Mutating a nanobody against a sigma-70 factor

The target is a sigma-70 family RNA polymerase sigma factor from Fimbriimonas ginsengisoli.

Target sequence: MIRLYHAGLYRFLRQLTRSREDAEDLAQQTLIRARDGAGRFDARASMKTWLHSIAFHEFTRWRRRQRWHLGLAQAPPIEDRRFEAVLEAEWLEEALGSLPDGMRAVFLLHEIEQMPLAEVAAVLGVPVGTVKSRLFNAREKLRARLGDRREVLHATEAYES

Starting nanobody, numbered sequentially along its chain: QVQLVESGGGLVQAGGSLRLSCAASGFITRFNPTAWYRQAPGKEREWVAAIISSLGIIKYADSVKGRFTISRDNAKNTVYLQMNSLKPEDTAVYYCYVLSGGKYWGQGTQVTVSA

Computed backbone of the complex, before any changes:
């Protein structure tokens, strides 16, 4: 049962950590904790939501242990590229990686994993209003980075700590 | 895995219209970039149009702007290319493309525009 979710959990964690090895480790830790905590599963939440809650918790613990800039302190300068460059995996992954962790998690859970906003709020432990504002801001940042080469933005950006 | 199947190609007179469809199977979301490319005989494959519906981004190559419209029906997991005011220069095999963890292409559908 729980193993059916491994691919989705890996995908989520891969995009958060931007590391194949760390994503594999965190996905395994998520499944182990879920197995150990199966008696505490609240049937009012979906299995998918519950597992992603554990996964996000494992990610935040991992993130705190990193204690360094993961390239998120300053986004790379936006190059003046043709729009079709967004059709390359590397460019898309760079754009997602430029989002702060909170915005990136909301975007991944809602847009990639197709979770309703209320379930995203439950996964992340924040109010739905916070989810909505983070989603809006994530879309705007991605649109600016991916969508309009003629409006190449000013040199970057605030660092994230 | 993602599989893409194009349909709707055919023979049409210049000035006519065709609507191409690309039905996708497998896991695809509104964020995954979806595009149409085309390849005329003896030429390299070229980009035609792209959509990232979750971001409200739609773009066209200059050669088709104003004549072609890309759209996506997320419920049916299908991408469309409405081609109006077709010209002989639009003759090509049209390919659907999705970027979803990897690059996925359809088999192509032939569009032939006669004078």
């Amino acid at each position: 049962m729980i193993r059916l979710y491994h691919a989705g959990l890996y995908r989520f964690l891969r995009q958060l950590t931007r590391s194949r090895e760390d994503a594999e480790d965190l996905a395994q830790q998520t499944l182990i904790r879920a197995r150990d905590g199966a008696g505490r599963f609240d049937a009012r939440a979906s299995m998918k939501t519950w597992l992603h809650s554990i996964a996000f918790h494992e990610f935040t613990r991992w993130r705190r242990r990193q204690r360094w800039h993961l390239g998120l302190a300053q986004a790379p300068p936006i190059e003046d590229r043709r729009f079709e460059a967004v059709l390359e995996a590397e460019w898309l992954e760079e754009a997602l990686g430029s989002l702060p962790d909170g915005m990136r998690a909301v975007f991944l859970l809602h847009e990639i994993e197709q979770m309703p906003l209320a379930e995203v709020a439950a996964v992340l432990g924040v109010p739905v209003g916070t989810v909505k504002s983070r989603l809006f801001n994530a879309r705007e940042k991605l649109r600016a980075r991916l969508g309009d080469r003629r409006e190449v933005l000013h040199a970057t950006e605030a660092y994230e700590s | 895995q993602v599989q893409l199947v194009e349909s709707g190609g055919g023979l049409v007179q210049a000035g006519g219209s065709l609507r191409l469809s690309c039905a996708a199977s497998g896991f695809i979301t509104r964020f995954n970039p979806t595009a149409w490319y085309r390849q005329a005989p003896g030429k390299e494959r070229e980009w035609v149009a792209a959509i990232i519906s979750s971001l409200g981004i739609i773009k066209y190559a200059d050669s088709v702007k104003g004549r072609f419209t890309i759209s996506r029906d997320n419920a049916k997991n299908t991408v469309y290319l409405q081609m109006n005011s077709l010209k002989p220069e639009d003759t090509a095999v049209y390919y659907c493309y999705v970027l979803s963890g990897g690059k996925y292409w359809g088999q192509g559908t032939q569009v032939t525009v006669s004078a």

Every structure and outcome here comes from computation, not measurement.

What do I28T and L55F do to the starting binder, our first incumbent? Its I28 grazes target Q114, while L55 rests against target F107, R139 and L142 and hydrogen-bonds to R143.

Result: The mutant is far less likely to bind, by the model, which finds no reliable pose. Phenylalanine may crowd the leucine's site, though I28T could also contribute.

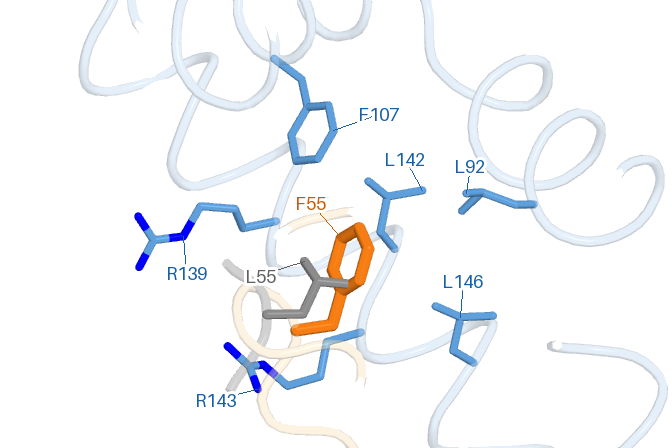
L55F among target F107, R139 and L142, with the old side chain gray, the new one orange and target residues blue. Each close-up shows one of several predicted models, with close polar atoms joined by dashes; a bond that most other predictions lack is treated as absent in the text.

What about P33G with Y97S? Binder P33 touches target L92, and Y97 lies against target L87, hydrogen-bonding to its backbone.

Result: Predicted affinity is lower. Neither new residue holds a steady contact, and the pose shifts. Both are probably too small to cover the target's leucines.

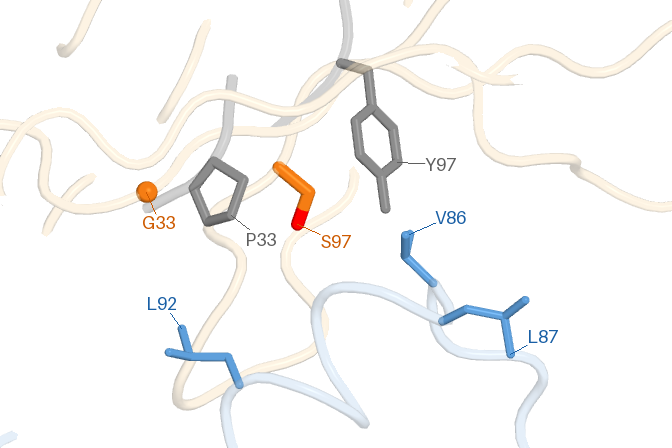
P33G and Y97S near target L87 and L92.

How do P33L, T34R, I52L and G101R fare together? Binder P33 touches target L92 and I52 touches target V86, while T34 and G101 have no steady partners.

Result: This mutant is predicted to bind more tightly and becomes the incumbent. In a shifted pose, L33 meets target L87, L52 grazes target L146, and R34 stays free. R101 forms a salt bridge with target E113 and hydrogen-bonds to the I112 backbone. These links plausibly outweigh repulsion from target R11, which it also touches, but no mutation is tested alone.

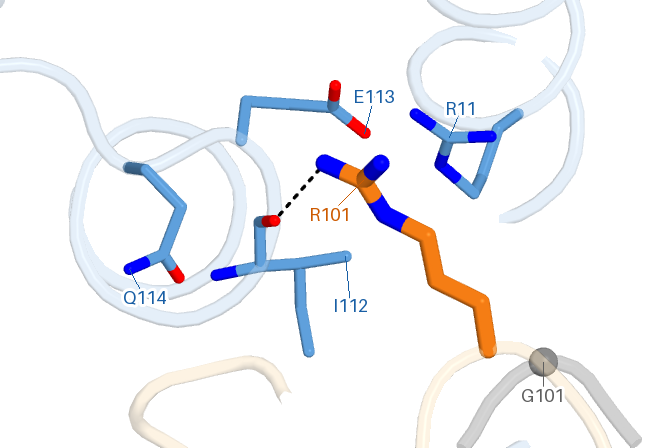
G101R near target R11, I112 and E113, with the old binder overlaid on the new pose.

What follows from T29S and L99Y? Binder T29 touches target I112, and L99 sits against target A89 and L92.

Result: Predicted affinity is higher, and both mutations join the incumbent. Those contacts persist, Y99 adds a hydrogen bond to target E93, and a shift brings binder L33 and L52 onto target L92. Tyrosine probably suits this spot by offering a ring to the nonpolar residues and a hydroxyl to the acid.

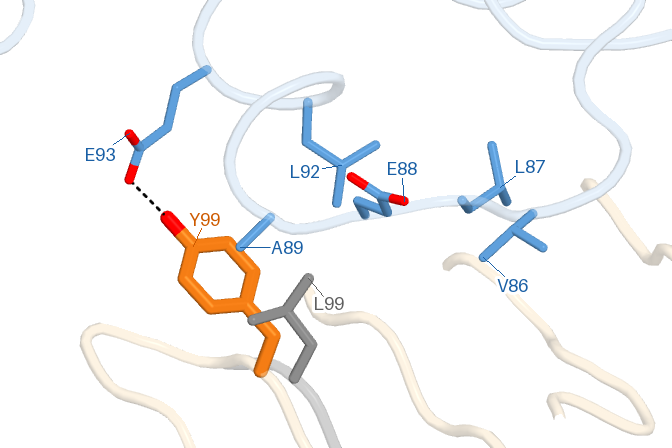
L99Y beside target A89, L92 and E93.

How does the incumbent respond to F27H, R30N, F31I and S54Q? Its F27 touches target Q114, F31 nestles among target L92, L96, F107 and I112, and binder R30, F31 and S54 all hydrogen-bond to target E111.

Result: Binding is predicted to be much weaker. I31 keeps only target F107 and E111, N30 and Q54 make glancing contacts, and H27 has no steady partner. Lost packing and lost hydrogen bonds probably both matter.

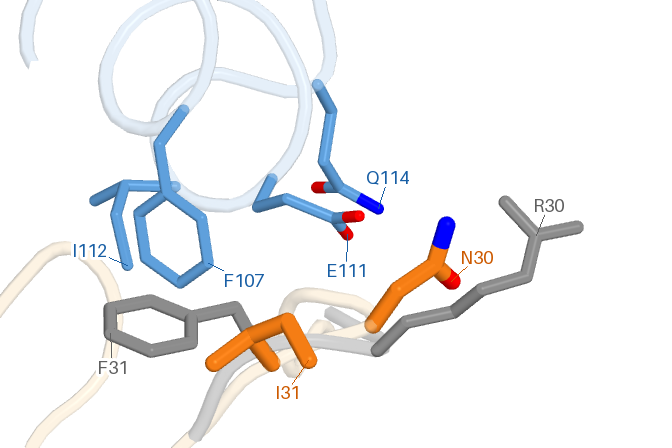
F31I and R30N near target F107, E111 and Q114, with the old binder overlaid on the new pose.

What happens with R30Y, L52P, L55Q and I58L? Binder R30 hydrogen-bonds to target H110, E111 and Q114, L52 covers target L87 and L92, and L55 meets target R139, L142 and R143. I58 has no steady contact.

Result: The mutations are predicted to impair binding severely. No dependable pose emerges to explain why, though proline may distort the binder's backbone and glutamine may suit the nonpolar contact poorly.

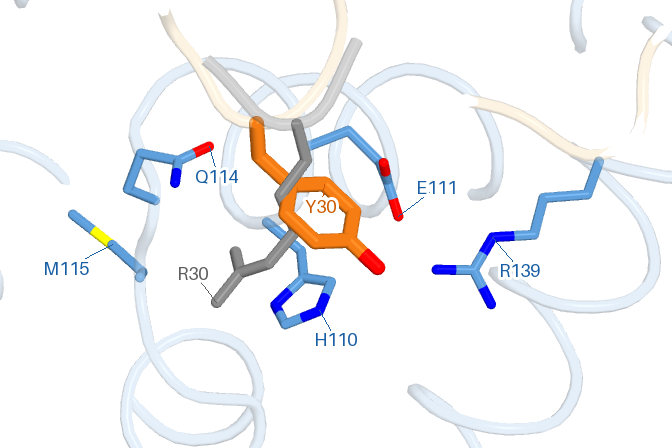
R30Y overlaid on the earlier pose, near target H110, E111 and Q114.

What if Y99L accompanies R101T? Binder Y99 hydrogen-bonds to target E93, and R101 pairs with target E113.

Result: Predicted affinity is far lower. L99 still touches target A89 and L92, but T101 only brushes target I112. Both links to the acids vanish, as does binder K103's salt bridge to target E90, suggesting that packing alone is a poor substitute.

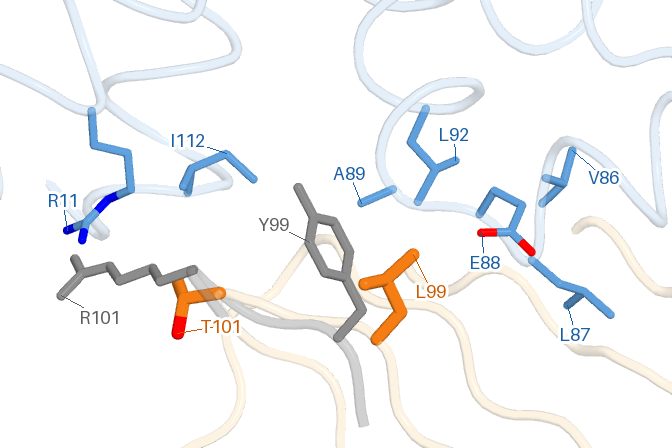
Y99L and R101T near target A89, L92 and I112.

What is the effect of S29I and L55W? Binder S29 touches target I112, and L55 lies along target R139, L142 and R143.

Result: By the model, binding is much less likely. I29 adds target Q114, and W55 gains target F107 but loses R143. Binder R30 also loses its hydrogen bonds to target H110 and E111, so the extra bulk may push the binder out of position.

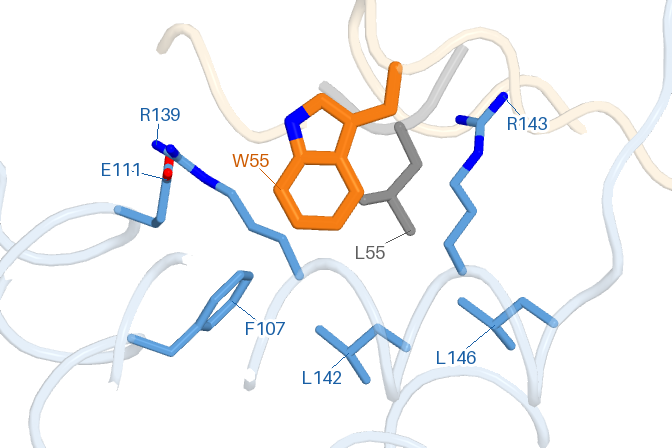
L55W among target F107, R139 and L142.

Where do L33N, S54T, G56S and R101Y lead? Binder L33 covers target L87 and L92, S54 hydrogen-bonds to target E111, and R101 pairs with target E113. G56 lacks a steady partner.

Result: The mutant is predicted to bind far more weakly and cannot be placed reliably. Losing a nonpolar side chain at 33 and a positive charge at 101 are plausible causes.

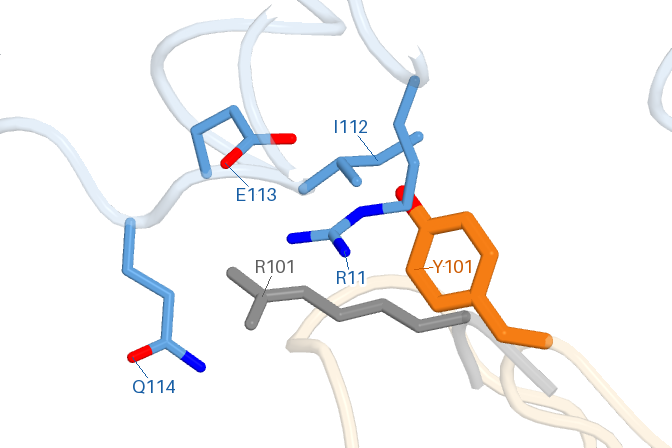
R101Y beside target R11, I112 and E113.

How about F31R with L52V? Binder F31 sits among target L92, L96, F107, E111 and I112, while L52 touches target L87 and L92.

Result: Predicted affinity falls sharply. The binder adopts a different pose, with R31 forming a salt bridge to target E111 and V52 meeting target W91. The new charge pair apparently cannot replace the lost nonpolar packing.

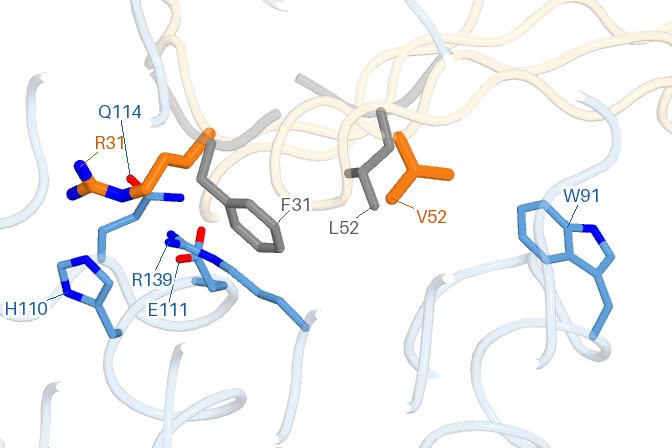
F31R and L52V near target W91 and E111, with the old binder overlaid on the new pose.

What comes of F31I, L33F, I57G and R101W? Binder F31 and L33 share target L92, I57 touches target L146 and G147, and R101 pairs with target E113.

Result: The model rates binding far less likely and settles on no clear pose. Reshaping several nonpolar contacts while removing a salt bridge may be too disruptive, but the effects cannot be separated.

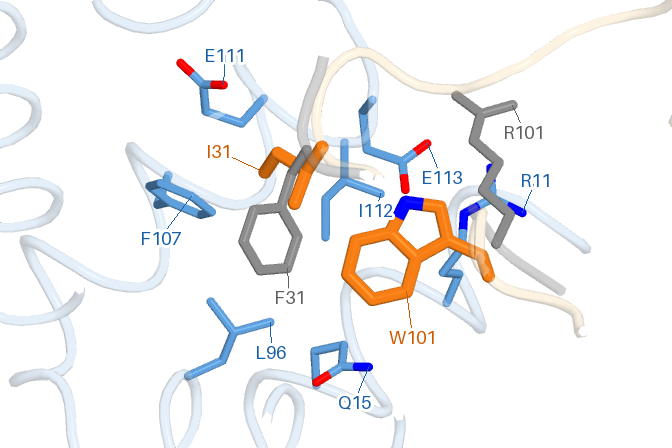
R101W and F31I overlaid on the earlier pose, near target F107, I112 and E113.

What do L33I, I57P, I58M and Y99K change? Binder L33 covers target L87 and L92, I57 meets target L146 and G147, and Y99 hydrogen-bonds to target E93. I58 has no steady partner.

Result: They are predicted to impair binding greatly. Without a trustworthy pose the cause is unclear, although proline could strain the binder's backbone and lysine lacks tyrosine's flat packing surface.

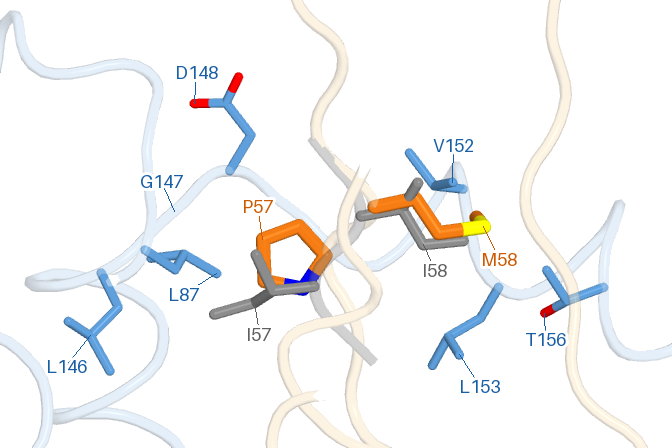
I57P and I58M overlaid on the earlier pose, near target L146 and G147.

How do S29P, L33I, R34M and L52I compare with the incumbent? Its S29 touches target I112, R34 has no steady contact, and both leucines cover target L87 and L92.

Result: Predicted affinity is lower. P29 adds target Q114 and M34 stays free, but I33 keeps only target L87 and I52 moves to target F83. The links to target E90 and E93 also break. Side-chain shape may therefore matter here, as well as nonpolar character.

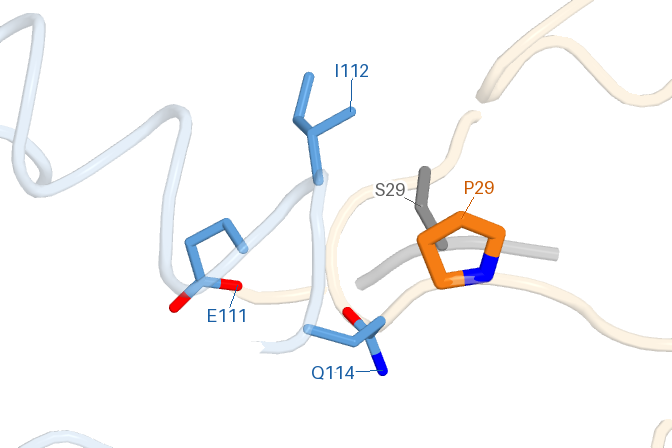
S29P beside target I112 and Q114.

What happens when F27W and Y99W enlarge two rings? Binder F27 touches target Q114, while Y99 contacts target A89, L92 and E93.

Result: The mutant is predicted to bind more weakly. Both tryptophans keep the packing partners, but the hydrogen bond to target E93 disappears, as does binder R101's bond to the target I112 backbone. The missing tyrosine hydroxyl is a likely contributor.

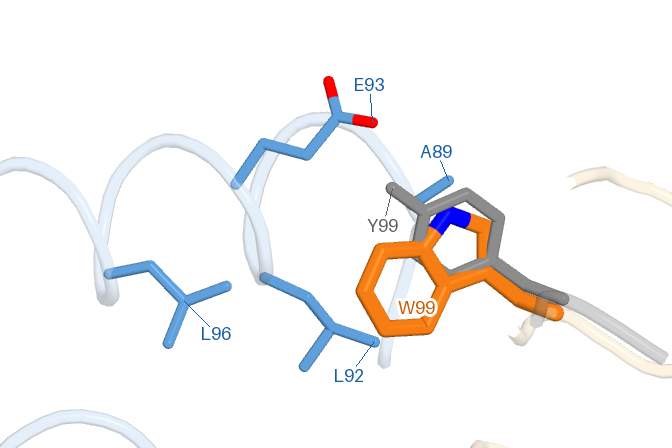
Y99W beside target A89, L92 and E93.

What about S29Y, L33Y, Y99F and K103A? Binder S29 touches target I112, L33 covers target L87 and L92, Y99 hydrogen-bonds to target E93, and K103 pairs with target E90.

Result: Binding is far less likely, by the model. In a shifted pose, Y29 meets target Q114, Y33 meets target A89 and W91, and F99 moves to target L87 and I112. A103 has no steady contact. Losing both acid partners while adding bulk probably unseats the binder.

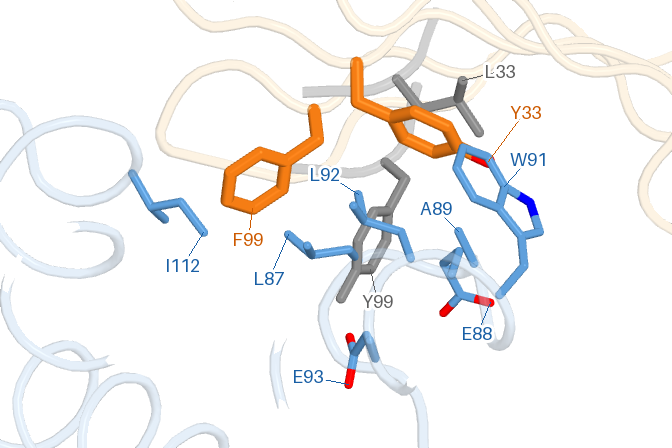
Y99F and L33Y near target L87, W91 and E93.

How do F27Y and L55Y fare? Binder F27 rests on target Q114, and L55 on target R139, L142 and R143.

Result: The pair is predicted to impair binding. Y55 gains a hydrogen bond to target E111, but Y27 loses its contact and binder R30 loses its bonds to target H110 and E111. As with tryptophan, a large ring at 55 may displace the neighboring loop.

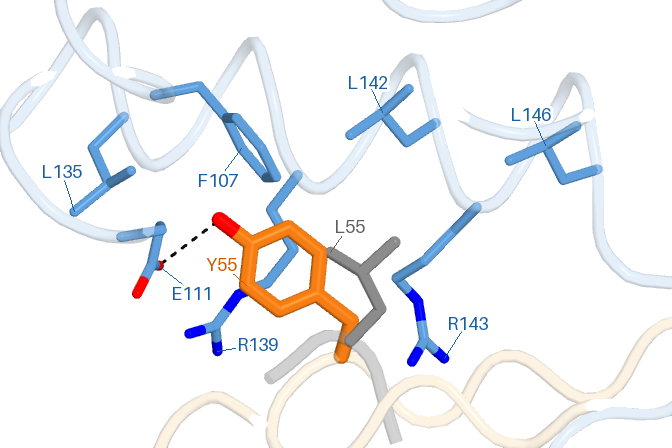
L55Y among target F107, E111 and R139.

What results from F27D, L33I, L52K and L55A? Binder F27 touches target Q114, L33 and L52 cover target L87 and L92, and L55 lies against target L142 and its neighbors.

Result: Predicted affinity is much lower, and no reliable pose is found. Lysine may put a charge against the target's leucines, while alanine may leave a gap.

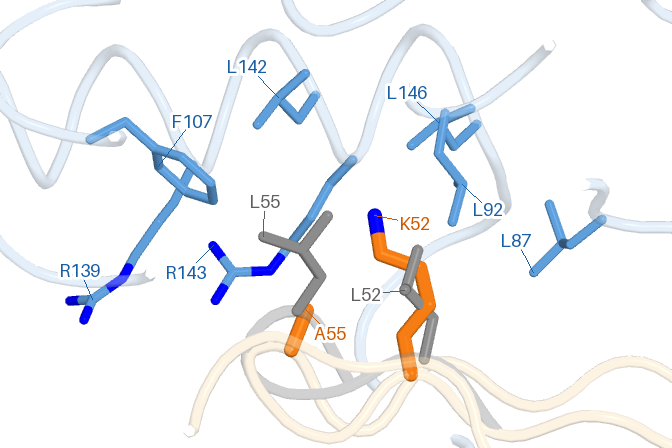
L52K and L55A overlaid on the earlier pose, near target L87, L92 and L142.

The best design overall is the fourth mutant, which carries T29S, P33L, T34R, I52L, L99Y and G101R. It is predicted to bind far more tightly than the starting nanobody, and its interface is modelled with confidence.

Final sequence: QVQLVESGGGLVQAGGSLRLSCAASGFISRFNLRAWYRQAPGKEREWVAAILSSLGIIKYADSVKGRFTISRDNAKNTVYLQMNSLKPEDTAVYYCYVYSRGKYWGQGTQVTVSA

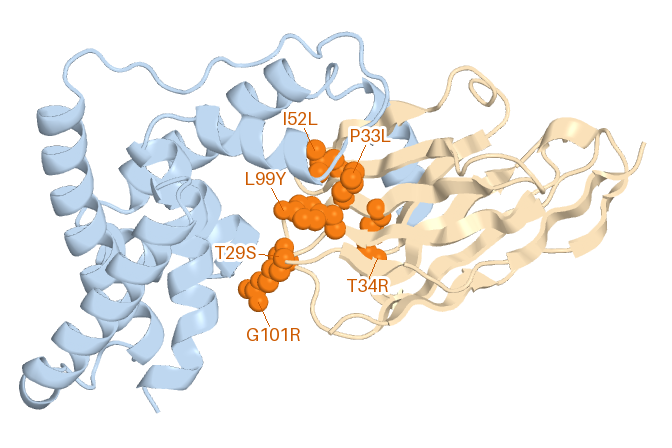
The final complex, with the target pale blue, the binder pale orange and side chains that differ from the start as orange spheres.

The predictions favor a nonpolar core with a particular shape. Binder F31 sits among target L92, L96, F107 and I112, leucines at 33 and 52 cover target L87 and L92, and binder L55 and I57 lie along the target from R139 to G147. Around this core they favor polar partners for the target's acids: tyrosine at 99 for E93, arginine at 101 for E113, lysine at 103 for E90, and S54 with the backbone at 30 and 31 for E111.

They disfavor replacing binder F31, putting aromatic, polar or tiny side chains at 55, introducing proline at 52 or 57, and giving up the hydroxyl at 99 or the charge at 101. Because every mutant combines mutations, these preferences for individual positions remain inferences.